# Fitting an antibody to a DUF1883 domain-containing protein

This site on the DUF1883 domain-containing protein from Propionispira mixes oily side chains with acidic groups and exposed loop backbone. A binder must cover the former without leaving the latter short of hydrogen-bond partners.

Target sequence: MNFIKYDLGPVAGGNKVRVTLDIQANVMLMDRMNFSLYNDSLAFKYFGGYYKNSPVTIDVPDTDHWYVIIDLGGAAGPVKTTCSVIS

Starting antibody Fv: VH: QVQLQQSGGGSVKPGGSLKLSCSASGFNIKDSHLSWVRQTPEKRLEWVASMLPYGDTLYPDTVKGRFTISRDTVKNIVYLQMSSLRSEDTAMYYCVRYRGAYRYWGQGTTVTVSS VL: DVLLTQTPLSLPVSLGEQASISCRSSQSLFQFFYFHNLEWYLQKPGQSPKLLIYKASNRASGVPDRFSGSGSGTDFTLKISRVEAEDLGIYYCFQHGFTWNTFGGGTKLEIK

Predicted starting complex, target first:
Amino acid sequence: MNFIKYDLGPVAGGNKVRVTLDIQANVMLMDRMNFSLYNDSLAFKYFGGYYKNSPVTIDVPDTDHWYVIIDLGGAAGPVKTTCSVIS
Amino acid sequence: QVQLQQSGGGSVKPGGSLKLSCSASGFNIKDSHLSWVRQTPEKRLEWVASMLPYGDTLYPDTVKGRFTISRDTVKNIVYLQMSSLRSEDTAMYYCVRYRGAYRYWGQGTTVTVSS
Amino acid sequence: DVLLTQTPLSLPVSLGEQASISCRSSQSLFQFFYFHNLEWYLQKPGQSPKLLIYKASNRASGVPDRFSGSGSGTDFTLKISRVEAEDLGIYYCFQHGFTWNTFGGGTKLEIK
Repeated sequence: MNFIKYDLGPVAGGNKVRVTLDIQANVMLMDRMNFSLYNDSLAFKYFGGYYKNSPVTIDVPDTDHWYVIIDLGGAAGPVKTTCSVIS
Repeated sequence: QVQLQQSGGGSVKPGGSLKLSCSASGFNIKDSHLSWVRQTPEKRLEWVASMLPYGDTLYPDTVKGRFTISRDTVKNIVYLQMSSLRSEDTAMYYCVRYRGAYRYWGQGTTVTVSS
Repeated sequence: DVLLTQTPLSLPVSLGEQASISCRSSQSLFQFFYFHNLEWYLQKPGQSPKLLIYKASNRASGVPDRFSGSGSGTDFTLKISRVEAEDLGIYYCFQHGFTWNTFGGGTKLEIK
């Protein structure tokens, strides 16, 4: 699959994730199980969606091991992204 | 290369029990996404058990409480324990591994439940 | 639970003809842009099912380009542009949900 992954490790609920993009993309926050389902091309649950503007902020709902996935929908080319956990 | 080799099928009377085995090679079943799917004599395919990454299990209501998926990560084998078997459980049983864009199916094992 | 309805149940074709198989879901299979949780399998006589299409429109590795998947939401189609003898068998659509997995009833592709 063609996507950008940020493995955030343990993140406490109540924090936020801030993502910057230079193009429109799907930006999705998911736990370990749902990342495995996404990666296996199966149904999965996530927070976030399709974003046209940067920066993107997503609330972390629970303390867990979290991933941020940026899915370009098959688009190619150089993409500059950042991802950080903020409180 | 990924292979799933199945064994443990056979004939059993209603109410009986049977344990199916699926021996994996070419990958480690630890944290793998695995399932059991059966094919009835009418050629319908039915999902009957899953083991998700990290150990969670799922079952349809038709087999919940009677079937248990489990694994032995040392021997690299996934199992389906079937109990309280009924005639409608008669089918070819397949083990399946999900990885990325690949779906790996075992060769199938026949289970026949009849008086 | 999610029901998948395939039509037709039996599809006789001549070699070289186009074949088209429909799968309708009782619920939307949309996940996000470019991702529908719908797969197509072919089971040839005496074999295990083999994946043809995943995410509704992506060909699996080694699948000839005469096979194509399309559709969205609840309505999906598998097309074979020119049927060959090795394409005979039973075709199934499949969805993997959050707590429930479902196969369609199957479509038998056979030569007239």

Every structure here is a computational estimate, as is every gain, loss or tie. Each variant is built on and compared with the template, the best design so far. Binder residues are marked heavy or light and numbered sequentially along each chain; unmarked residues are the target's.

## Variant 1

Q: Heavy Leu52 only grazes Met33. In which direction does heavy L52W push predicted binding?

A: Nowhere much, so the template stays. The tryptophan settles against Met33, but heavy Pro53 loses Ser36, and such shifts may cancel out.

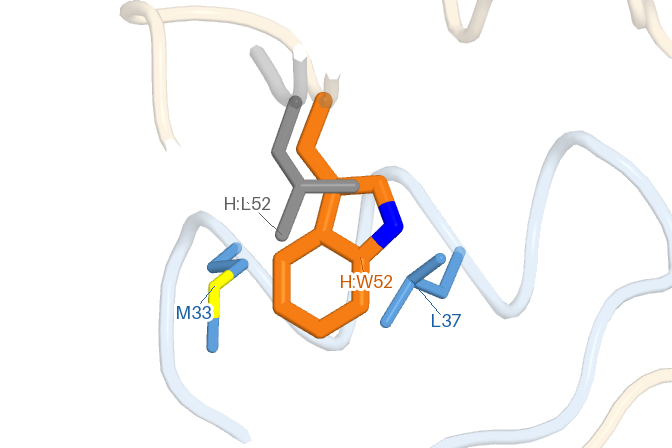
Heavy L52W near Met33 and Leu37, with the old side chain gray, the new one orange and target residues blue. Throughout, dashed lines are the polar contacts of just the one model drawn; the text counts only contacts that most of the models share.

## Variant 2

Q: Heavy Pro53 in CDR-H2 rests on Ser36, and heavy Gly100 in CDR-H3 hydrogen-bonds through its backbone to Asp40. Are heavy P53Y and G100R likely to make the binder stickier?

A: Yes, predicted stickier, and both join the template. The tyrosine covers Met33, Ser36, Leu37 and Asp40, hydrogen-bonding to Asp40 and the Ser36 backbone. The backbone of heavy Arg100 also reaches Ser41. A hydroxyl-tipped ring plausibly suits this partly oily, partly polar helix, though neither substitution is tested alone.

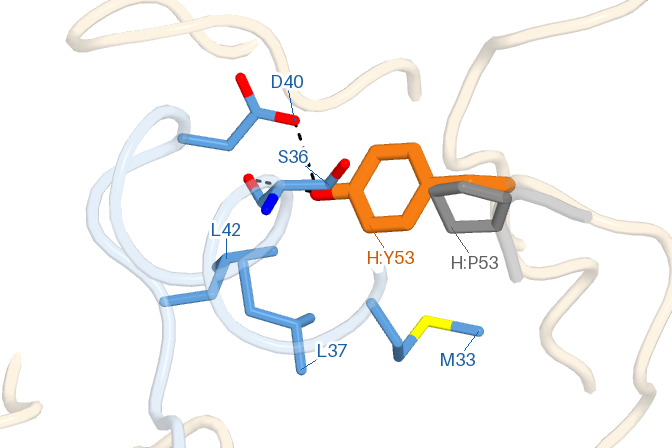
Heavy P53Y with Met33, Ser36, Leu37 and Asp40.

## Variant 3

Q: Heavy Tyr53 lies along that helix, and light Phe33 touches Tyr50. What is the predicted effect of heavy Y53W with light F33D?

A: Negative, strongly so. The tryptophan keeps only Ser36, without hydrogen bonds, while the aspartate trades Tyr50 for a bond to Asn26. Lost packing at either position could contribute.

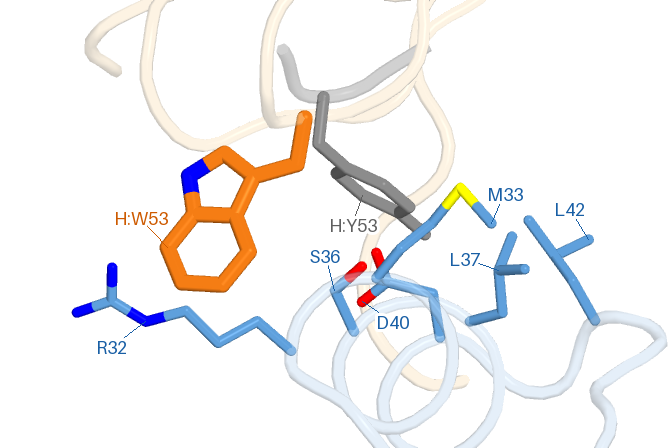
Heavy Y53W with Met33, Ser36, Leu37 and Asp40.

## Variant 4

Q: Heavy Leu52 now sits against Met33. Could you say whether heavy L52N is favourable for binding?

A: No, it is predicted to be unfavourable. The asparagine still meets Met33, but heavy Tyr53 loses Leu37 and its bond to Ser36, suggesting that the cost comes from disturbing this neighbour.

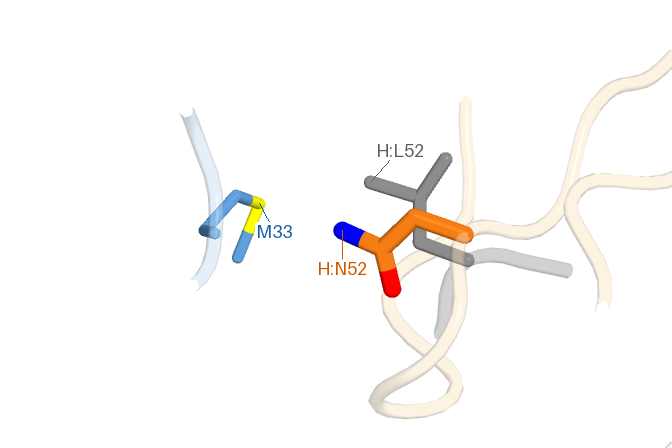
Heavy L52N beside Met33.

## Variant 5

Q: Heavy Asp56 brushes Met33, while light Phe32 in CDR-L1 nestles among Asn26, Met28, Tyr38, Phe44 and Asp71. Do heavy D56Y and light F32K render the binder less effective?

A: Yes, far less effective in the prediction. The tyrosine hardly reaches Met33, the lysine finds no lasting partner, and the binder shifts position. A charge may be poorly tolerated in this largely hydrophobic patch.

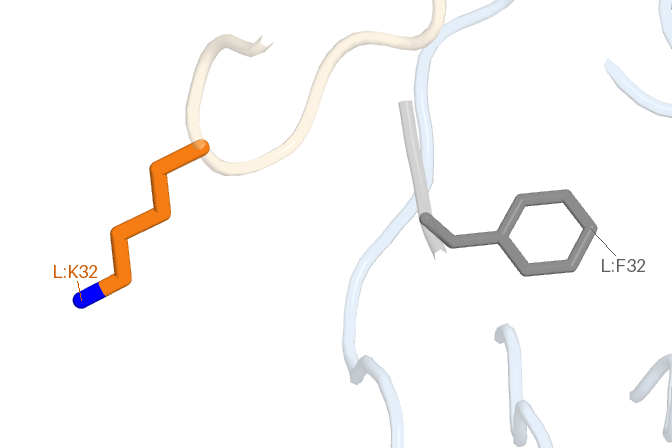
Light F32K, with the old binder laid onto the new pose and no target residue near enough to draw.

## Variant 6

Q: Heavy Tyr53 covers the helix, heavy Arg103 bonds to the backbone of Asp40 and Ser41, and light Phe33 meets Tyr50. Will the target be bound less tightly after heavy Y53Q, heavy R103Y and light F33S?

A: Yes, much less tightly, as modelled. The glutamine bonds to Ser36 and the serine to Asn26, while heavy Tyr103 merely skims Leu42. These contacts apparently cannot replace the rings and the arginine's bonds.

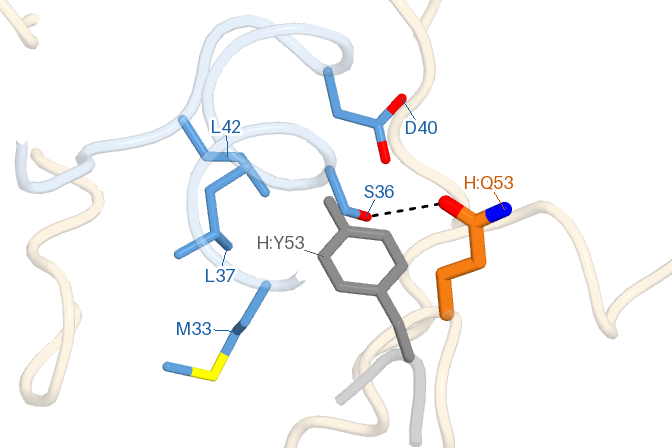
Heavy Y53Q with Met33, Ser36, Leu37 and Asp40.

## Variant 7

Q: Heavy Tyr53 holds the helix, light Phe32 occupies the patch beside Asp71, and light Tyr34 touches Gly73. Which way do heavy Y53E, light F32Y and light Y34W push predicted binding?

A: It stays about level, and the template is kept. The glutamate bonds to Ser36 but sits near the like-charged Asp40, and the tryptophan makes no stable contact. Light Tyr32 adds Tyr46 and a hydrogen bond to Asp71, which may compensate.

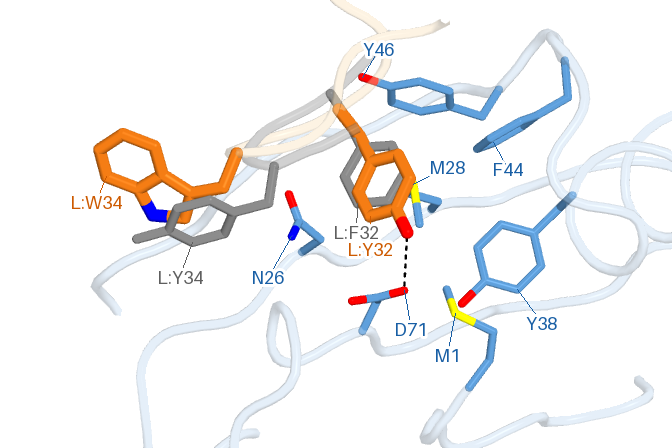
Light F32Y and Y34W with Asn26, Met28, Tyr38, Phe44, Tyr46 and Asp71.

## Variant 8

Q: Heavy Tyr53 and heavy Arg103 both bond to Asp40, and light Phe35 leans on Ser41, Leu42 and Phe44. Are heavy Y53F, heavy R103F and light F35M likely to make the binder stickier?

A: No, it is predicted to be far less sticky. No reliable pose emerges, so contacts cannot explain the result, although both phenylalanines remove hydrogen-bonding groups.

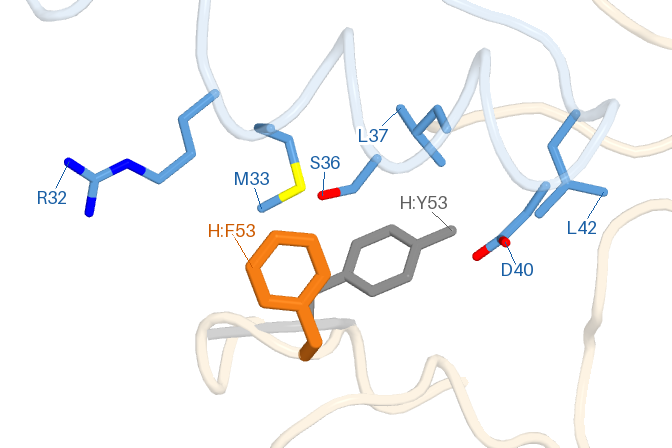
Heavy Y53F laid onto the earlier pose, near Met33, Ser36, Leu37 and Asp40.

## Variant 9

Q: Heavy Tyr53 spans the helix, while light Gln31 touches Ala43 and bonds to Phe44 and Tyr46. What is the computed effect of heavy Y53R with light Q31Y?

A: Sharply negative. The arginine scarcely reaches Ser36 and forms no salt bridge with Asp40. The new tyrosine keeps Ala43 and Phe44 but loses the Tyr46 bond. Losses on both chains probably matter.

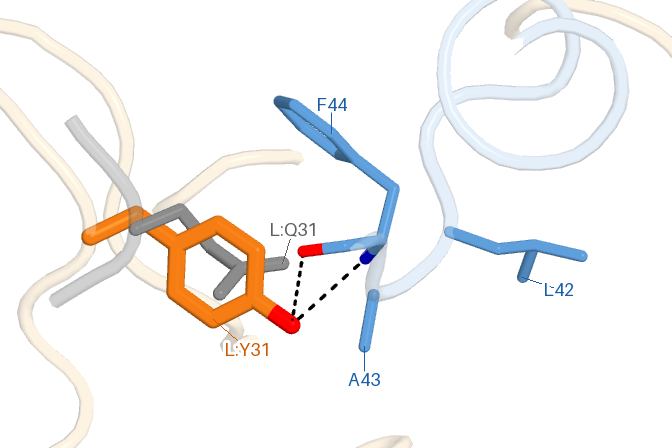
Light Q31Y with Leu42, Ala43 and Phe44.

## Variant 10

Q: Heavy Arg99 skims Asn39 and Asp40, and light Asn58 in CDR-L2 has no settled contact. Would you call heavy R99Y with light N58Y a favourable change?

A: Yes, favourable by prediction, and both enter the template. Heavy Tyr99 only brushes Asp40, and light Tyr58 only brushes Gly73. Such faint contacts do not explain the gain.

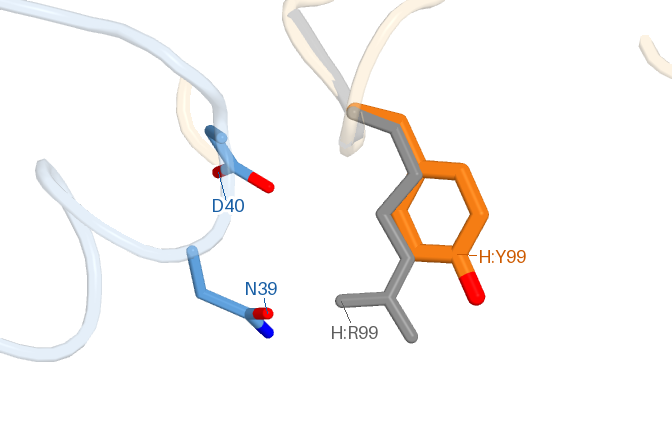
Heavy R99Y beside Asn39 and Asp40.

## Variant 11

Q: Light Phe32 still contacts Asn26, Met28, Tyr38, Phe44 and Asp71. Does light F32N render the binder less effective?

A: No, it is modelled as more effective and becomes the template. The asparagine touches just Asn26 and Tyr46, but light Tyr34 gains Tyr50 and Leu72, and heavy His33 gains Leu42. A small, uncharged residue may let the loop settle better, without the charge that lysine brings.

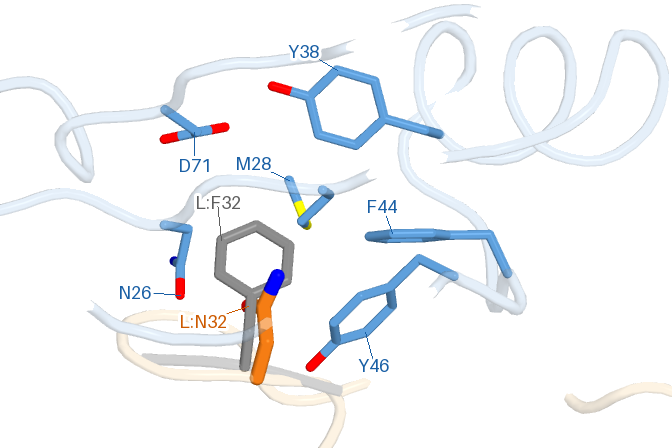
Light F32N with Asn26, Met28, Tyr38, Phe44, Tyr46 and Asp71.

## Variant 12

Q: Heavy Tyr98 rests on Leu42, the heavy Arg100 backbone bonds to Asp40, and light Glu39 grazes Ser41 and Leu42. Will the target be held less tightly after heavy Y98R, heavy R100N and light E39N?

A: Yes, predicted binding is far weaker. The binder cannot be placed with confidence, so the cause is uncertain. Putting a charge against oily Leu42 is one possibility.

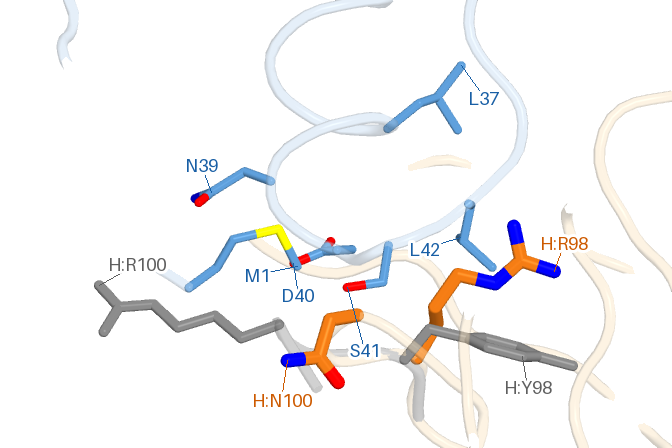
Heavy Y98R and R100N laid onto the earlier pose, near Asn39, Asp40, Ser41 and Leu42.

## Variant 13

Q: Heavy Leu52 now skims Met33, heavy Tyr54 lies against it, and light Phe35 hardly reaches Asp71. In which direction do heavy L52N, heavy Y54D and light F35Y push predicted binding?

A: Upward, and all three are carried forward. Both new heavy residues contact Met33, while light Tyr35 fits against Met1, Asp71 and Gly73 and hydrogen-bonds to Asp71. That bond is a plausible contributor, though it is not isolated. Heavy L52N, unfavourable alone earlier, may be outweighed or better tolerated here.

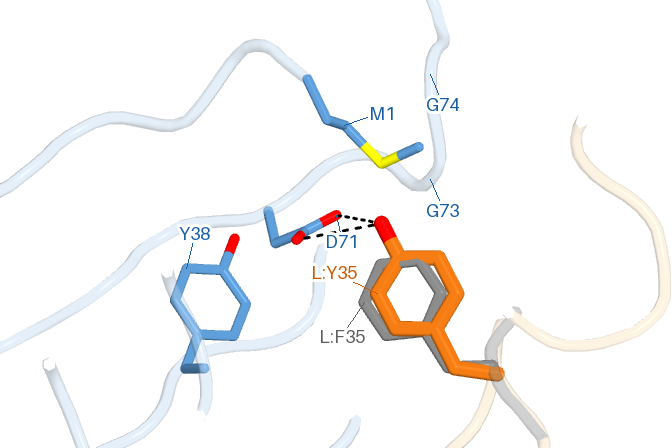
Light F35Y with Met1, Tyr38, Asp71 and Gly73.

## Variant 14

Q: Light Phe33 touches Tyr50, and light Tyr34 spans Asn26, Tyr50, Leu72 and Gly73. Are light F33Y and Y34E likely to make the binder stickier?

A: No, it is expected to be less sticky. Light Tyr33 keeps Tyr50 and adds a backbone bond to Asn26, but the glutamate retains only Gly73. A carboxylate probably covers this surface less well than a ring.

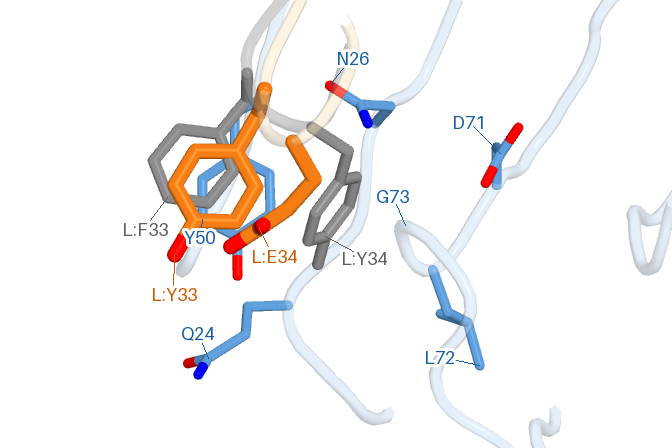
Light Y34E and F33Y with Asn26, Tyr50, Leu72 and Gly73.

## Variant 15

Q: Heavy Tyr53 covers Met33, Ser36 and Leu37 and bonds to Asp40, while light Phe33 meets Tyr50. What is the modelled effect of heavy Y53Q with light F33G?

A: Negative. The glutamine bonds to Ser36 and the glycine backbone to Asn26. Heavy His33 picks up helix contacts, but apparently too little to offset the missing rings.

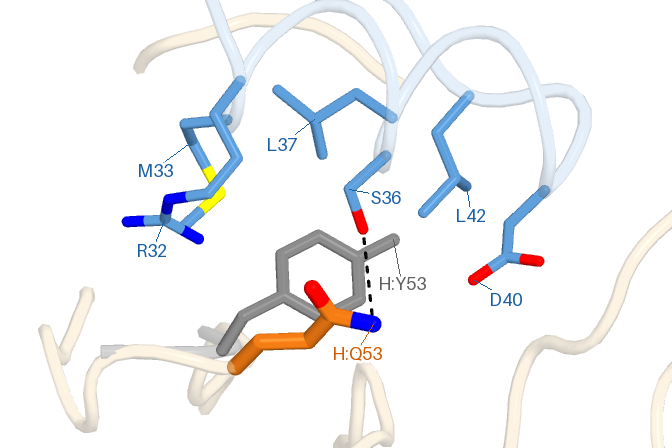
Heavy Y53Q beside Met33, Ser36, Leu37 and Asp40.

## Variant 16

Q: Light Gln31 bonds to the Phe44 backbone, light Tyr34 covers the patch around Tyr50, and light Tyr58 now touches Met1 and bonds to the Gly73 backbone. Are light Q31E, Y34K and Y58W favourable together?

A: No, they are predicted to be highly unfavourable. The glutamate just grazes Tyr46, the lysine has no consistent partner, and the tryptophan rests on Gly73 and Gly74 without a hydrogen bond. The lost backbone bonds and packing probably add up.

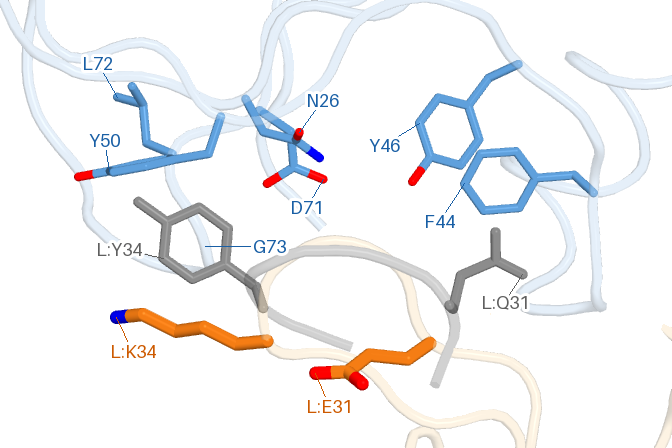
Light Y34K and Q31E with Asn26, Phe44, Tyr46, Tyr50, Leu72 and Gly73.

## What this target wants

The best design is variant 13, predicted to bind far better than the start, with a confidently modelled interface. It carries heavy L52N, P53Y, Y54D, R99Y and G100R, plus light F32N, F35Y and N58Y.

Final sequence: VH: QVQLQQSGGGSVKPGGSLKLSCSASGFNIKDSHLSWVRQTPEKRLEWVASMNYDGDTLYPDTVKGRFTISRDTVKNIVYLQMSSLRSEDTAMYYCVRYYRAYRYWGQGTTVTVSS VL: DVLLTQTPLSLPVSLGEQASISCRSSQSLFQNFYYHNLEWYLQKPGQSPKLLIYKASYRASGVPDRFSGSGSGTDFTLKISRVEAEDLGIYYCFQHGFTWNTFGGGTKLEIK

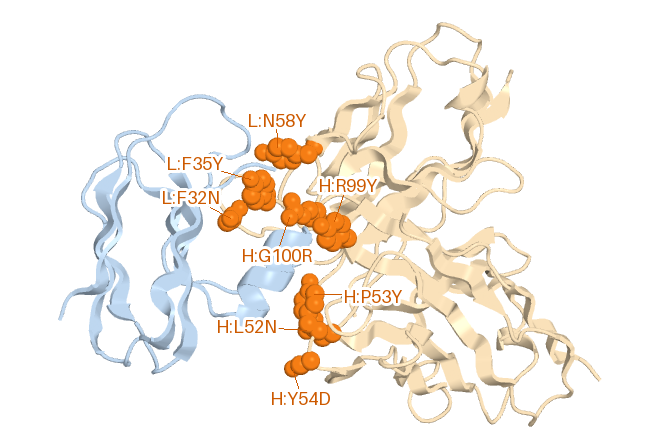
The final complex, with the target pale blue, the binder pale orange and substituted side chains as orange spheres.

On the heavy chain, the predictions favour tyrosine at 53, which both covers the helix and hydrogen-bonds to it. Every variant replacing it also carries other substitutions, and all fare worse except for one tie. Heavy Arg103 and the backbone of heavy Arg100 supply bonds to Asp40 and Ser41, while heavy Tyr98 covers Leu42.

On the light chain, they favour glutamine at 31 for the Phe44 backbone, rings at 33 and 34 for Tyr50, and tyrosines at 35 and 58 for bonds to Asp71 and Gly73. Light 32 does better with small, neutral asparagine than with phenylalanine, the only gain traced to a single substitution.

The predictions generally discourage charges at light 31 through 34, exchanging heavy Arg103 for an aromatic residue, and trading a well-seated ring for a lone hydrogen bond. These cautions rest on combined substitutions, so each position's share remains uncertain.